Side-chain changes in a minibinder against a DUF4440 domain-containing protein

The surface covered by the binder on its target, a DUF4440 domain-containing protein, spanned several strands, a helix and nearby loops, and mixed aromatic and aliphatic side chains with charged ones. All structures were modeled, so every effect on binding described here is a prediction rather than a measurement.

Target sequence: MDTEIRQLEEALRIAMLTSDVAALDGLIADALIFVGPSGEVFGKQDDLALHRSGRQKLSMAEWQSVEIALHDQTAVALTTADLAGTFDGAAFSGRFRYCRFWGKTDGVWQVLGGSVVALPPAMETIA

Starting 63-residue binder: SFQPLSAEEAGRFFGMGPIAAALLEFQERARRGELSPEEEEQARRLQESMMDYAEEKEEARRQ

The two are predicted to dock like this:
């Protein structure tokens, strides 16, 4: 079932929102391959360094949807995220689509790779 | 006015995923003439800070 991956995605959300480097270190594989929105490729140390720097401060991280394809010891999580924050006090916000590849090695699930792109802003919904 | 970065310049933002994506969105809106003066200033500040960070990372990698 995909419940375990949903819990891991939630743990990742909290870790990102709070810049919890120790939690991120446990959730991300040392050999991470990640593709940014401009096609740039980076690894775990680049991601941890950003959080450790204290220059990025997220004020909101909301997982609007999490779609999971689970295949034995691997899973693909397609997460639509609303993020907001500052970088050196300069505001940014947006809706993003993460595609994260989770793998279970020696009983531990970690992010092995993924990508992120920006999406159009959320449509306002009137109840 | 806010001046968009080239693809090569934007590639220097490795490790800054969502922030880089947000800046690219500002650049697209600027190209369409859709930024207010306040948004132009916001985009300019963000781009400047991101460039400073990218330069710091590049210098660290050379050591």
């Amino acid at each position: 079932m995909d419940t375990e991956i949903r819990q891991l995605e939630e743990a990742l959300r909290i870790a990102m929102l709070t810049s919890d480097v120790a939690a991120l270190d446990g959730l991300i594989a040392d050999a991470l391959i990640f593709v940014g929105p401009s096609g740039e490729v980076f690894g775990k140390q680049d991601d941890l360094a950003l959080h450790r720097s204290g220059r990025q401060k997220l004020s909101m991280a909301e997982w609007q949807s999490v779609e999971i394809a689970l295949h034995d010891q691997t899973a693909v999580a397609l997460t639509t995220a609303d993020l907001a924050g500052t970088f050196d006090g300069a505001a940014f916000s947006g809706r993003f689509r993460y595609c994260r590849f989770w793998g279970k090695t020696d009983g531990v699930w970690q992010v092995l790779g993924g990508s992120v792109v920006a999406l159009p802003p959320a449509m306002e919904t009137i109840a | 006015s806010f001046q968009p970065l080239s693809a090569e310049e934007a590639g220097r933002f490795f490790g800054m995923g969502p922030i880089a994506a947000a800046l690219l969105e500002f650049q697209e809106r600027a190209r369409r003439g859709e930024l207010s003066p306040e948004e132009e200033e916001q985009a300019r500040r963000l781009q400047e800070s991101m460039m400073d960070y990218a330069e710091e990372k590049e210098e660290a990698r050379r050591q």

Each round altered the running best, which was initially the starting design.

Round 1. Ala20→Ser changed a residue in the binder's second helix that grazed target Pro37. It was predicted to leave binding about the same and was not kept. Serine brushed target Pro37 and Ser38, and binder Ser49 gained a hydrogen bond to target Asp88, apparently to little benefit.

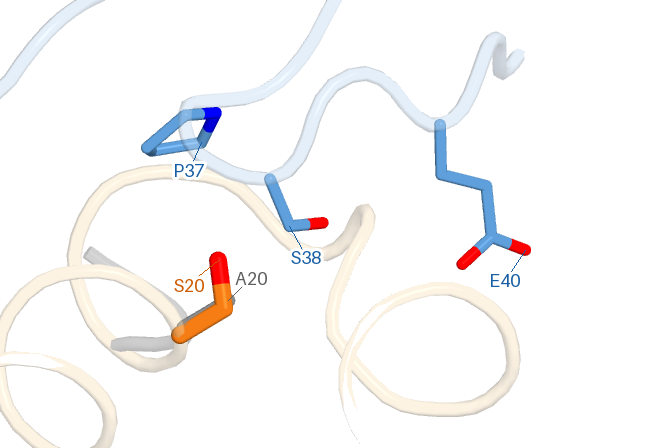
Ala20→Ser is shown with the old side chain in gray, the new one in orange, and target Pro37, Ser38 and Glu40 in blue. Each close-up shows one of several predicted models, with close polar atoms joined by dashes; the text counts only contacts that most of the models share.

Round 2. Leu24→Phe enlarged a second-helix residue in marginal contact with target Ser38. Taken on its own, it appeared neutral for predicted binding and was set aside. The ring rested against Ser38, but a small polar residue probably offered it little hydrophobic surface.

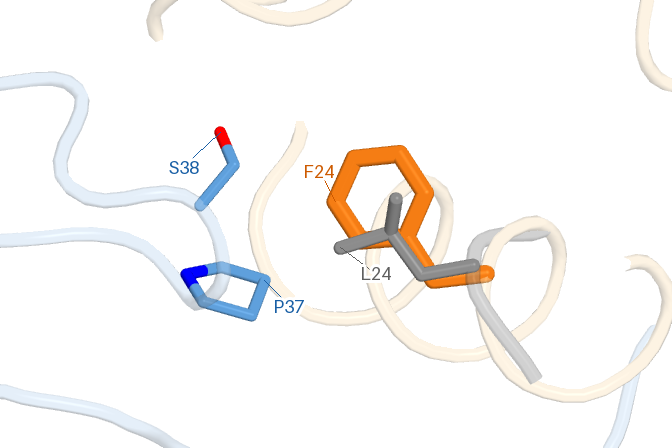
Leu24→Phe is shown with target Pro37 and Ser38.

Round 3. Gly11→Arg added a side chain in the first helix, where glycine had scarcely reached target Glu40. With it installed, the design was predicted to be a superior binder and became the running best. Arginine lightly touched target Ser38 and Glu40. Binder Ala20 and Leu46 settled against target Pro37 and Phe92, respectively, while binder Lys57 lost its salt bridge to target Asp46. A positive charge near Glu40, or a helix steadied by replacing glycine, may have contributed.

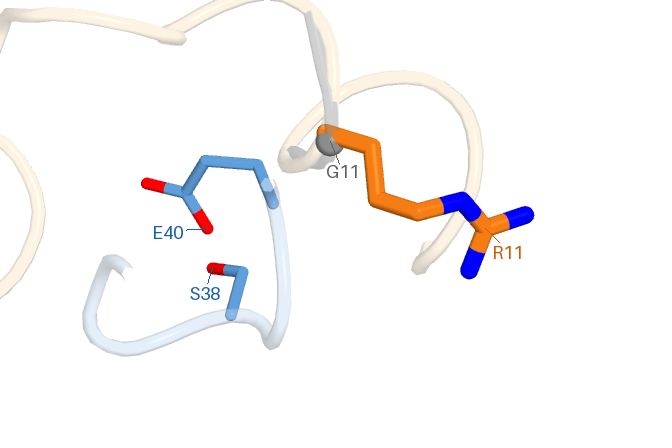
Gly11→Arg is shown with target Ser38 and Glu40.

Round 4. Ala10→Met lengthened the neighboring residue, which skimmed target Ser38. The change was predicted to help binding and was carried forward. Methionine touched Ser38 just as lightly, but binder Phe14 gained contact with target Phe42, suggesting an indirect benefit.

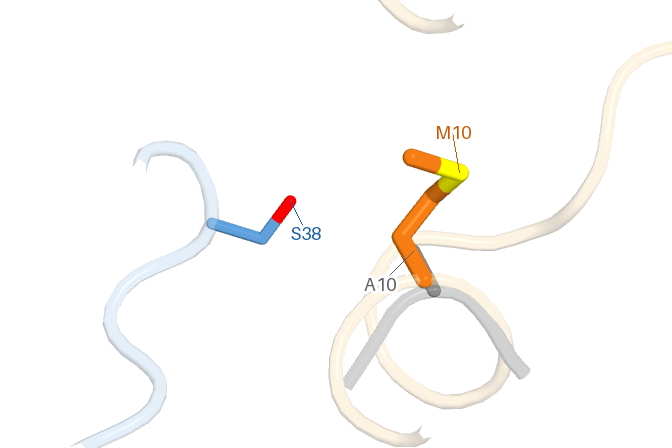
Ala10→Met is shown with target Ser38.

Round 5. Ile19→Pro replaced a second-helix residue nestled against target Gln56, Phe87 and Phe92. By itself, it appeared to disfavor binding in the model and was dropped. Proline kept all three partners, but binder Gln42 and Ser49 lost their packing against target Ala91 and Asp88, and binder Tyr53 lost its hydrogen bond to the backbone of target Leu50. The rigid ring may have shifted how the binder sat.

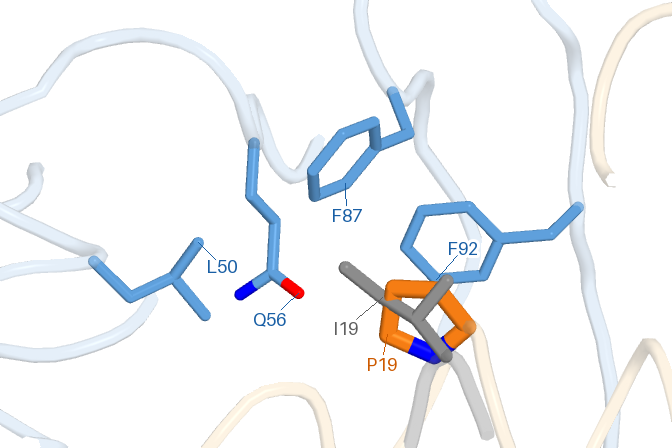
Ile19→Pro is shown with target Gln56, Phe87 and Phe92.

Round 6. Phe14→Tyr and Ala21→Ser were made together. Phe14, in the loop after the first helix, had lain against target Glu40, Phe42 and Asp46, and second-helix Ala21 against target Pro37, Phe96 and Ala118. With both installed, the design was predicted to be an inferior binder, and neither was kept. Tyr14 retained only Glu40 and Ser21 only Phe96. Binder Arg11 also slipped off target Ser38, although binder Asp52 gained a salt bridge to target Arg55. Either new hydroxyl could have disturbed the packing.

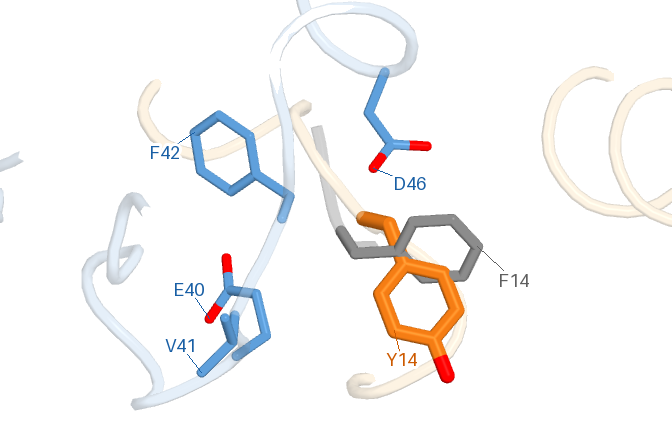
Phe14→Tyr is shown with target Glu40, Phe42 and Asp46.

Round 7. Phe14→Arg was paired with Ser49→Ala in the third helix. The phenylalanine had contacted target Glu40, Phe42 and Asp46, and the serine target Phe87 and Asp88. The pair was predicted to help binding, and both entered the running best. Arg14 lay against Phe42 and formed a salt bridge with Asp46, while Ala49 kept only Phe87. Arginine plausibly suited this patch by combining a long stem for the ring with a positive tip for the carboxylate, though this round did not separate the two changes.

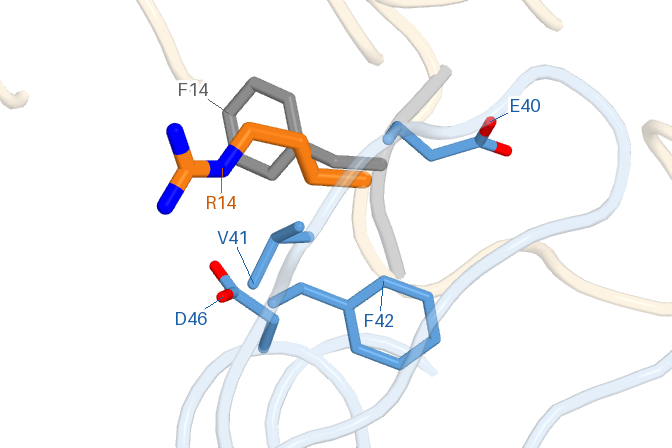
Phe14→Arg is shown with target Glu40, Phe42 and Asp46.

Round 8. Glu56→Asp shortened a third-helix residue that formed a salt bridge with target Arg55. In isolation, it appeared neutral for computed binding and was not adopted. Aspartate preserved the bridge, and binder Lys57 again paired with target Asp46. The flexible Arg55 could probably accommodate either acid.

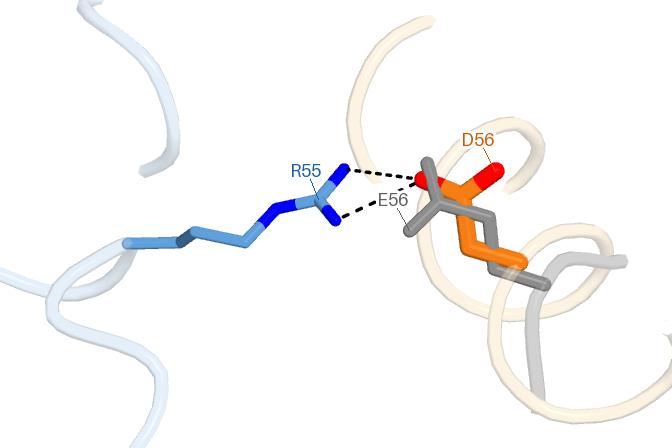
Glu56→Asp is shown with target Arg55.

Round 9. Ala49→Met extended a side chain that sat against target Phe87. With methionine installed, the design was predicted to be a roughly equivalent binder, so alanine stayed. Met49 reached target Asp88 as well as Phe87, but nonpolar contact with an acidic residue presumably added little.

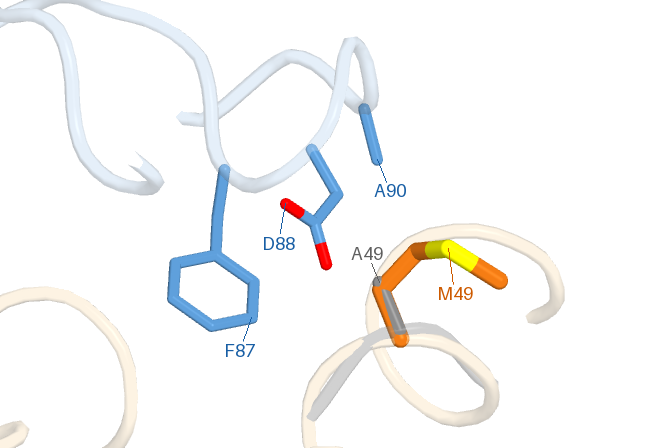
Ala49→Met is shown with target Phe87, Asp88 and Ala90.

Round 10. Ile19→Ser put a small polar residue where isoleucine met target Gln56, Phe87 and Phe92. It was predicted to hurt binding severely and was discarded. No reliable bound arrangement emerged, so new contacts could not be assigned. Loss of hydrophobic bulk against the two rings was a likely cause.

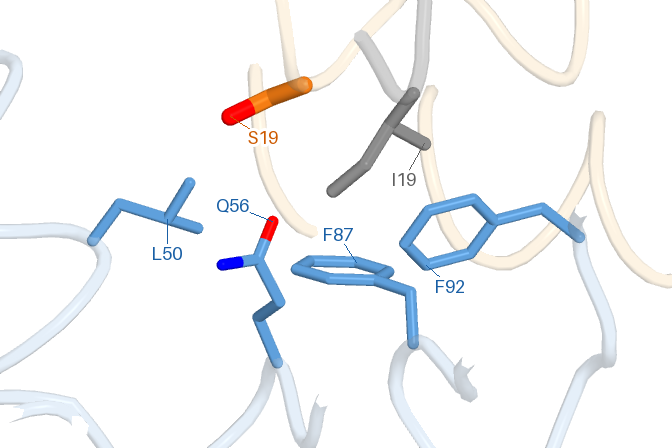
Ile19→Ser is overlaid on the earlier design's pose beside target Gln56, Phe87 and Phe92.

Round 11. Asp52→His replaced a third-helix acid at the fringe of target Arg55. Taken alone, it appeared to make little difference to predicted binding and was not retained. Histidine stayed equally peripheral, which may explain the tolerance, while binder Met50 gained contact with target Phe87.

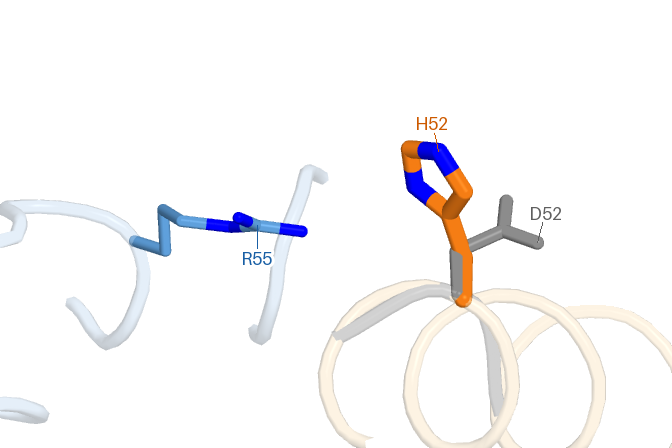
Asp52→His is shown with target Arg55.

Round 12. Gly17→Pro altered the start of the second helix, where glycine lightly touched target Pro37 and Val116. With proline in place, the design was predicted to be a far inferior binder and was rejected. It could not be placed on the target with confidence. Proline may have crowded the surface or prevented a backbone conformation open to glycine.

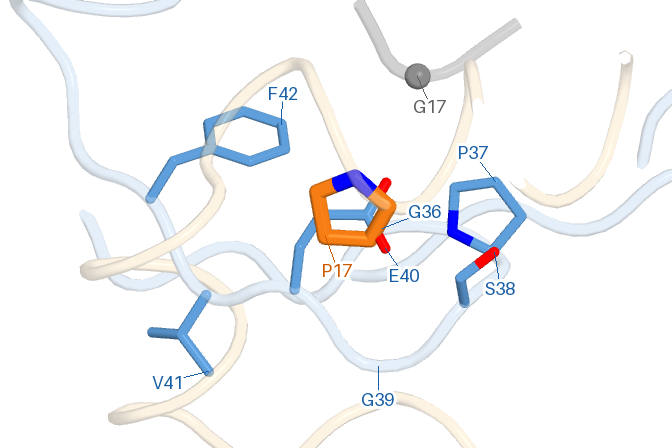
Gly17→Pro is overlaid on the earlier design's pose beside target Gly36 through Phe42.

Round 13. Ile19→Val trimmed one carbon from the side chain facing target Gln56, Phe87 and Phe92. It was predicted to hurt binding greatly, and isoleucine remained. The variant had no dependable modeled position. This site seemed to require isoleucine's particular shape as well as hydrophobicity, although the contacts did not explain why proline had cost less.

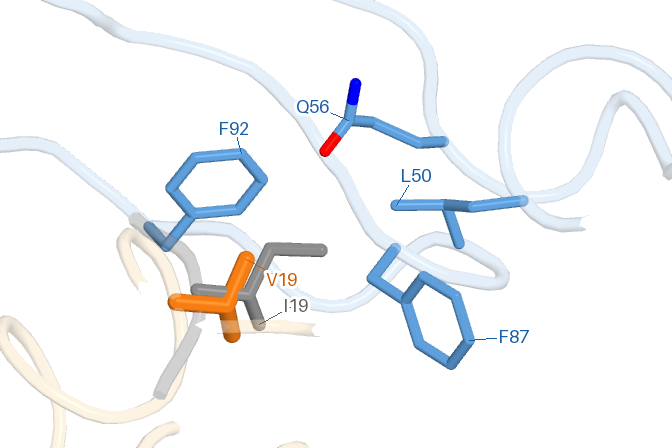
Ile19→Val is overlaid on the earlier design's pose beside target Gln56, Phe87 and Phe92.

Round 14. Phe13→Tyr and Ala49→Leu changed a loop residue that grazed target Glu40 and the alanine against target Phe87. Taken together, they appeared to disfavor predicted binding strongly and were dropped. Tyr13 still only grazed Glu40, whereas Leu49 contacted target Phe87, Asp88 and Ala90. Binder Leu24 gained target Ser38, and binder Leu46 lost target Phe92. The branched leucine may have displaced Leu46, or the tyrosine may have unsettled the loop.

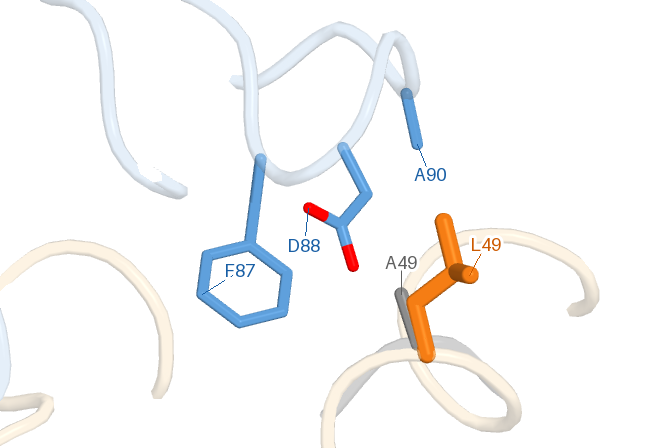
Ala49→Leu is shown with target Phe87, Asp88 and Ala90.

Round 15. Gly15→Tyr accompanied Gly17→Val. Gly15, in the loop, had skimmed target Phe42, Asp46, Asp47 and Leu50, and Gly17 target Pro37 and Val116. With both installed, the design was expected to be a much poorer binder and was not kept. No credible complex was obtained. Either side chain could have obstructed the close approach that glycine allowed.

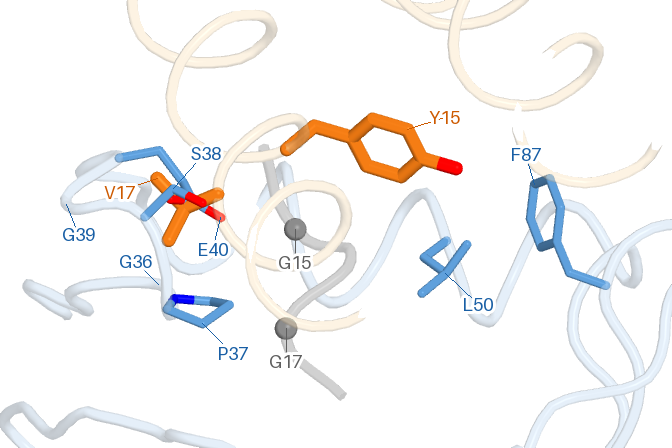
Gly15→Tyr and Gly17→Val are overlaid on the earlier design's pose beside target Gly36 through Glu40, Leu50 and Phe87.

Round 16. Arg14→Phe restored the original residue where arginine met target Phe42 and Asp46. It was predicted to hurt binding sharply, so arginine stayed. Phe14 made no stable target contact. Binder Arg11 and Leu46 came away from target Glu40 and Phe92, and binder Gln42 lost its hydrogen bond to the backbone of target Ala91. Arginine therefore mattered alongside Ala49, probably through its salt bridge, though it was unclear why phenylalanine no longer packed as it had earlier.

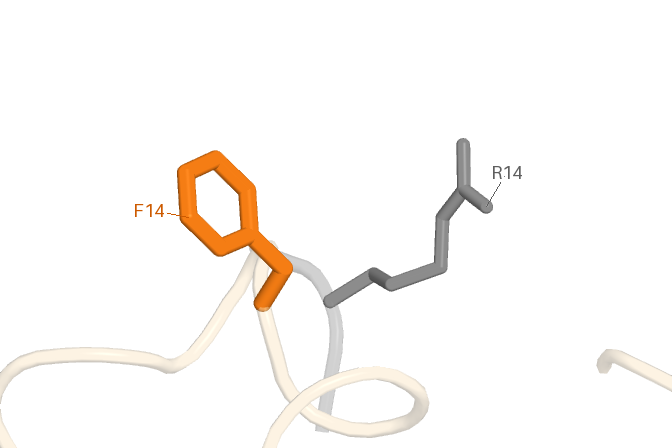
Arg14→Phe is shown with the old binder overlaid on the new pose and no target residue near enough to draw.

Round 17. Phe13→Tyr was combined with Glu56→Gln, changing residues that brushed target Glu40 and paired with target Arg55, respectively. Together, they appeared to disfavor binding heavily in the model and were discarded. Tyr13 still brushed Glu40, Gln56 made a hydrogen bond to Arg55 in place of the salt bridge, and binder Lys57 regained its bridge to target Asp46. The lost charge may have mattered, but so may Tyr13, which was shared with round 14 and never tested alone.

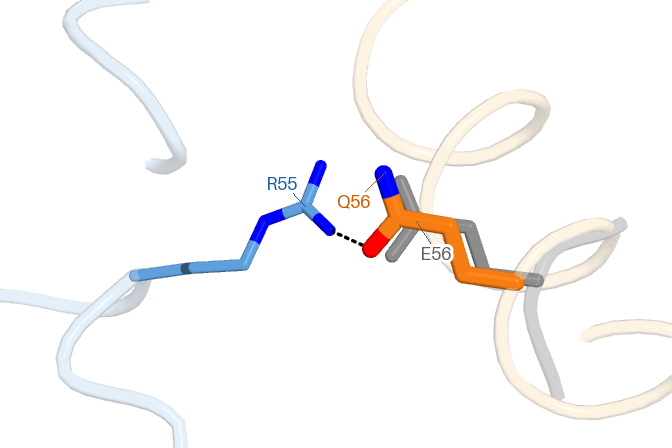
Glu56→Gln is shown with target Arg55.

The best design overall came from round 7 and carried Ala10→Met, Gly11→Arg, Phe14→Arg and Ser49→Ala. It was predicted to bind far better than the starting design, and its interface was modeled with confidence.

Final binder: SFQPLSAEEMRRFRGMGPIAAALLEFQERARRGELSPEEEEQARRLQEAMMDYAEEKEEARRQ

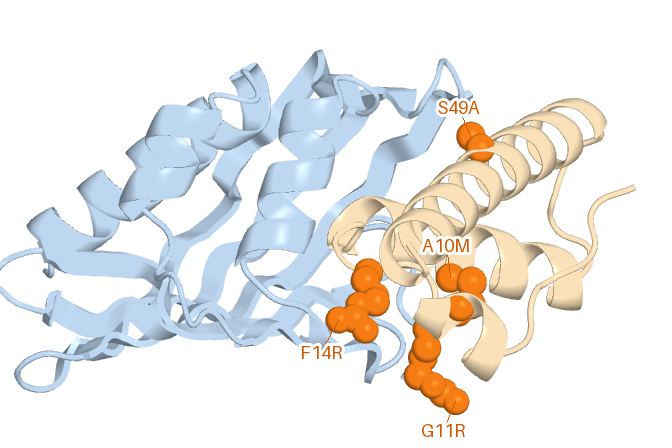
The whole final complex is shown with the target in pale blue, the binder in pale orange, and side chains that differ from the start as orange spheres.

Against this target, the predictions favored a closely fitted hydrophobic center. Binder Ile19 lay against target Phe87 and Phe92, supported by binder Met16, Ala22, Leu46 and Tyr53, while binder Pro18 and Ala21 covered target Phe96. Around that center they favored methionine at binder position 10 and arginines at 11 and 14, near target Glu40 and Asp46. Either acid at binder position 56 served to pair with target Arg55, and alanine or methionine suited position 49. Binder Gln42 and Tyr53 supplied hydrogen bonds to the target backbone, whereas rings at binder positions 24 and 52 added no clear benefit.

The predictions argued against proline, serine or valine at binder position 19, proline at 17, and a return to phenylalanine at 14. On the weaker evidence of paired changes, they also favored keeping Gly15 and avoiding added hydroxyls at positions 13, 14 and 21.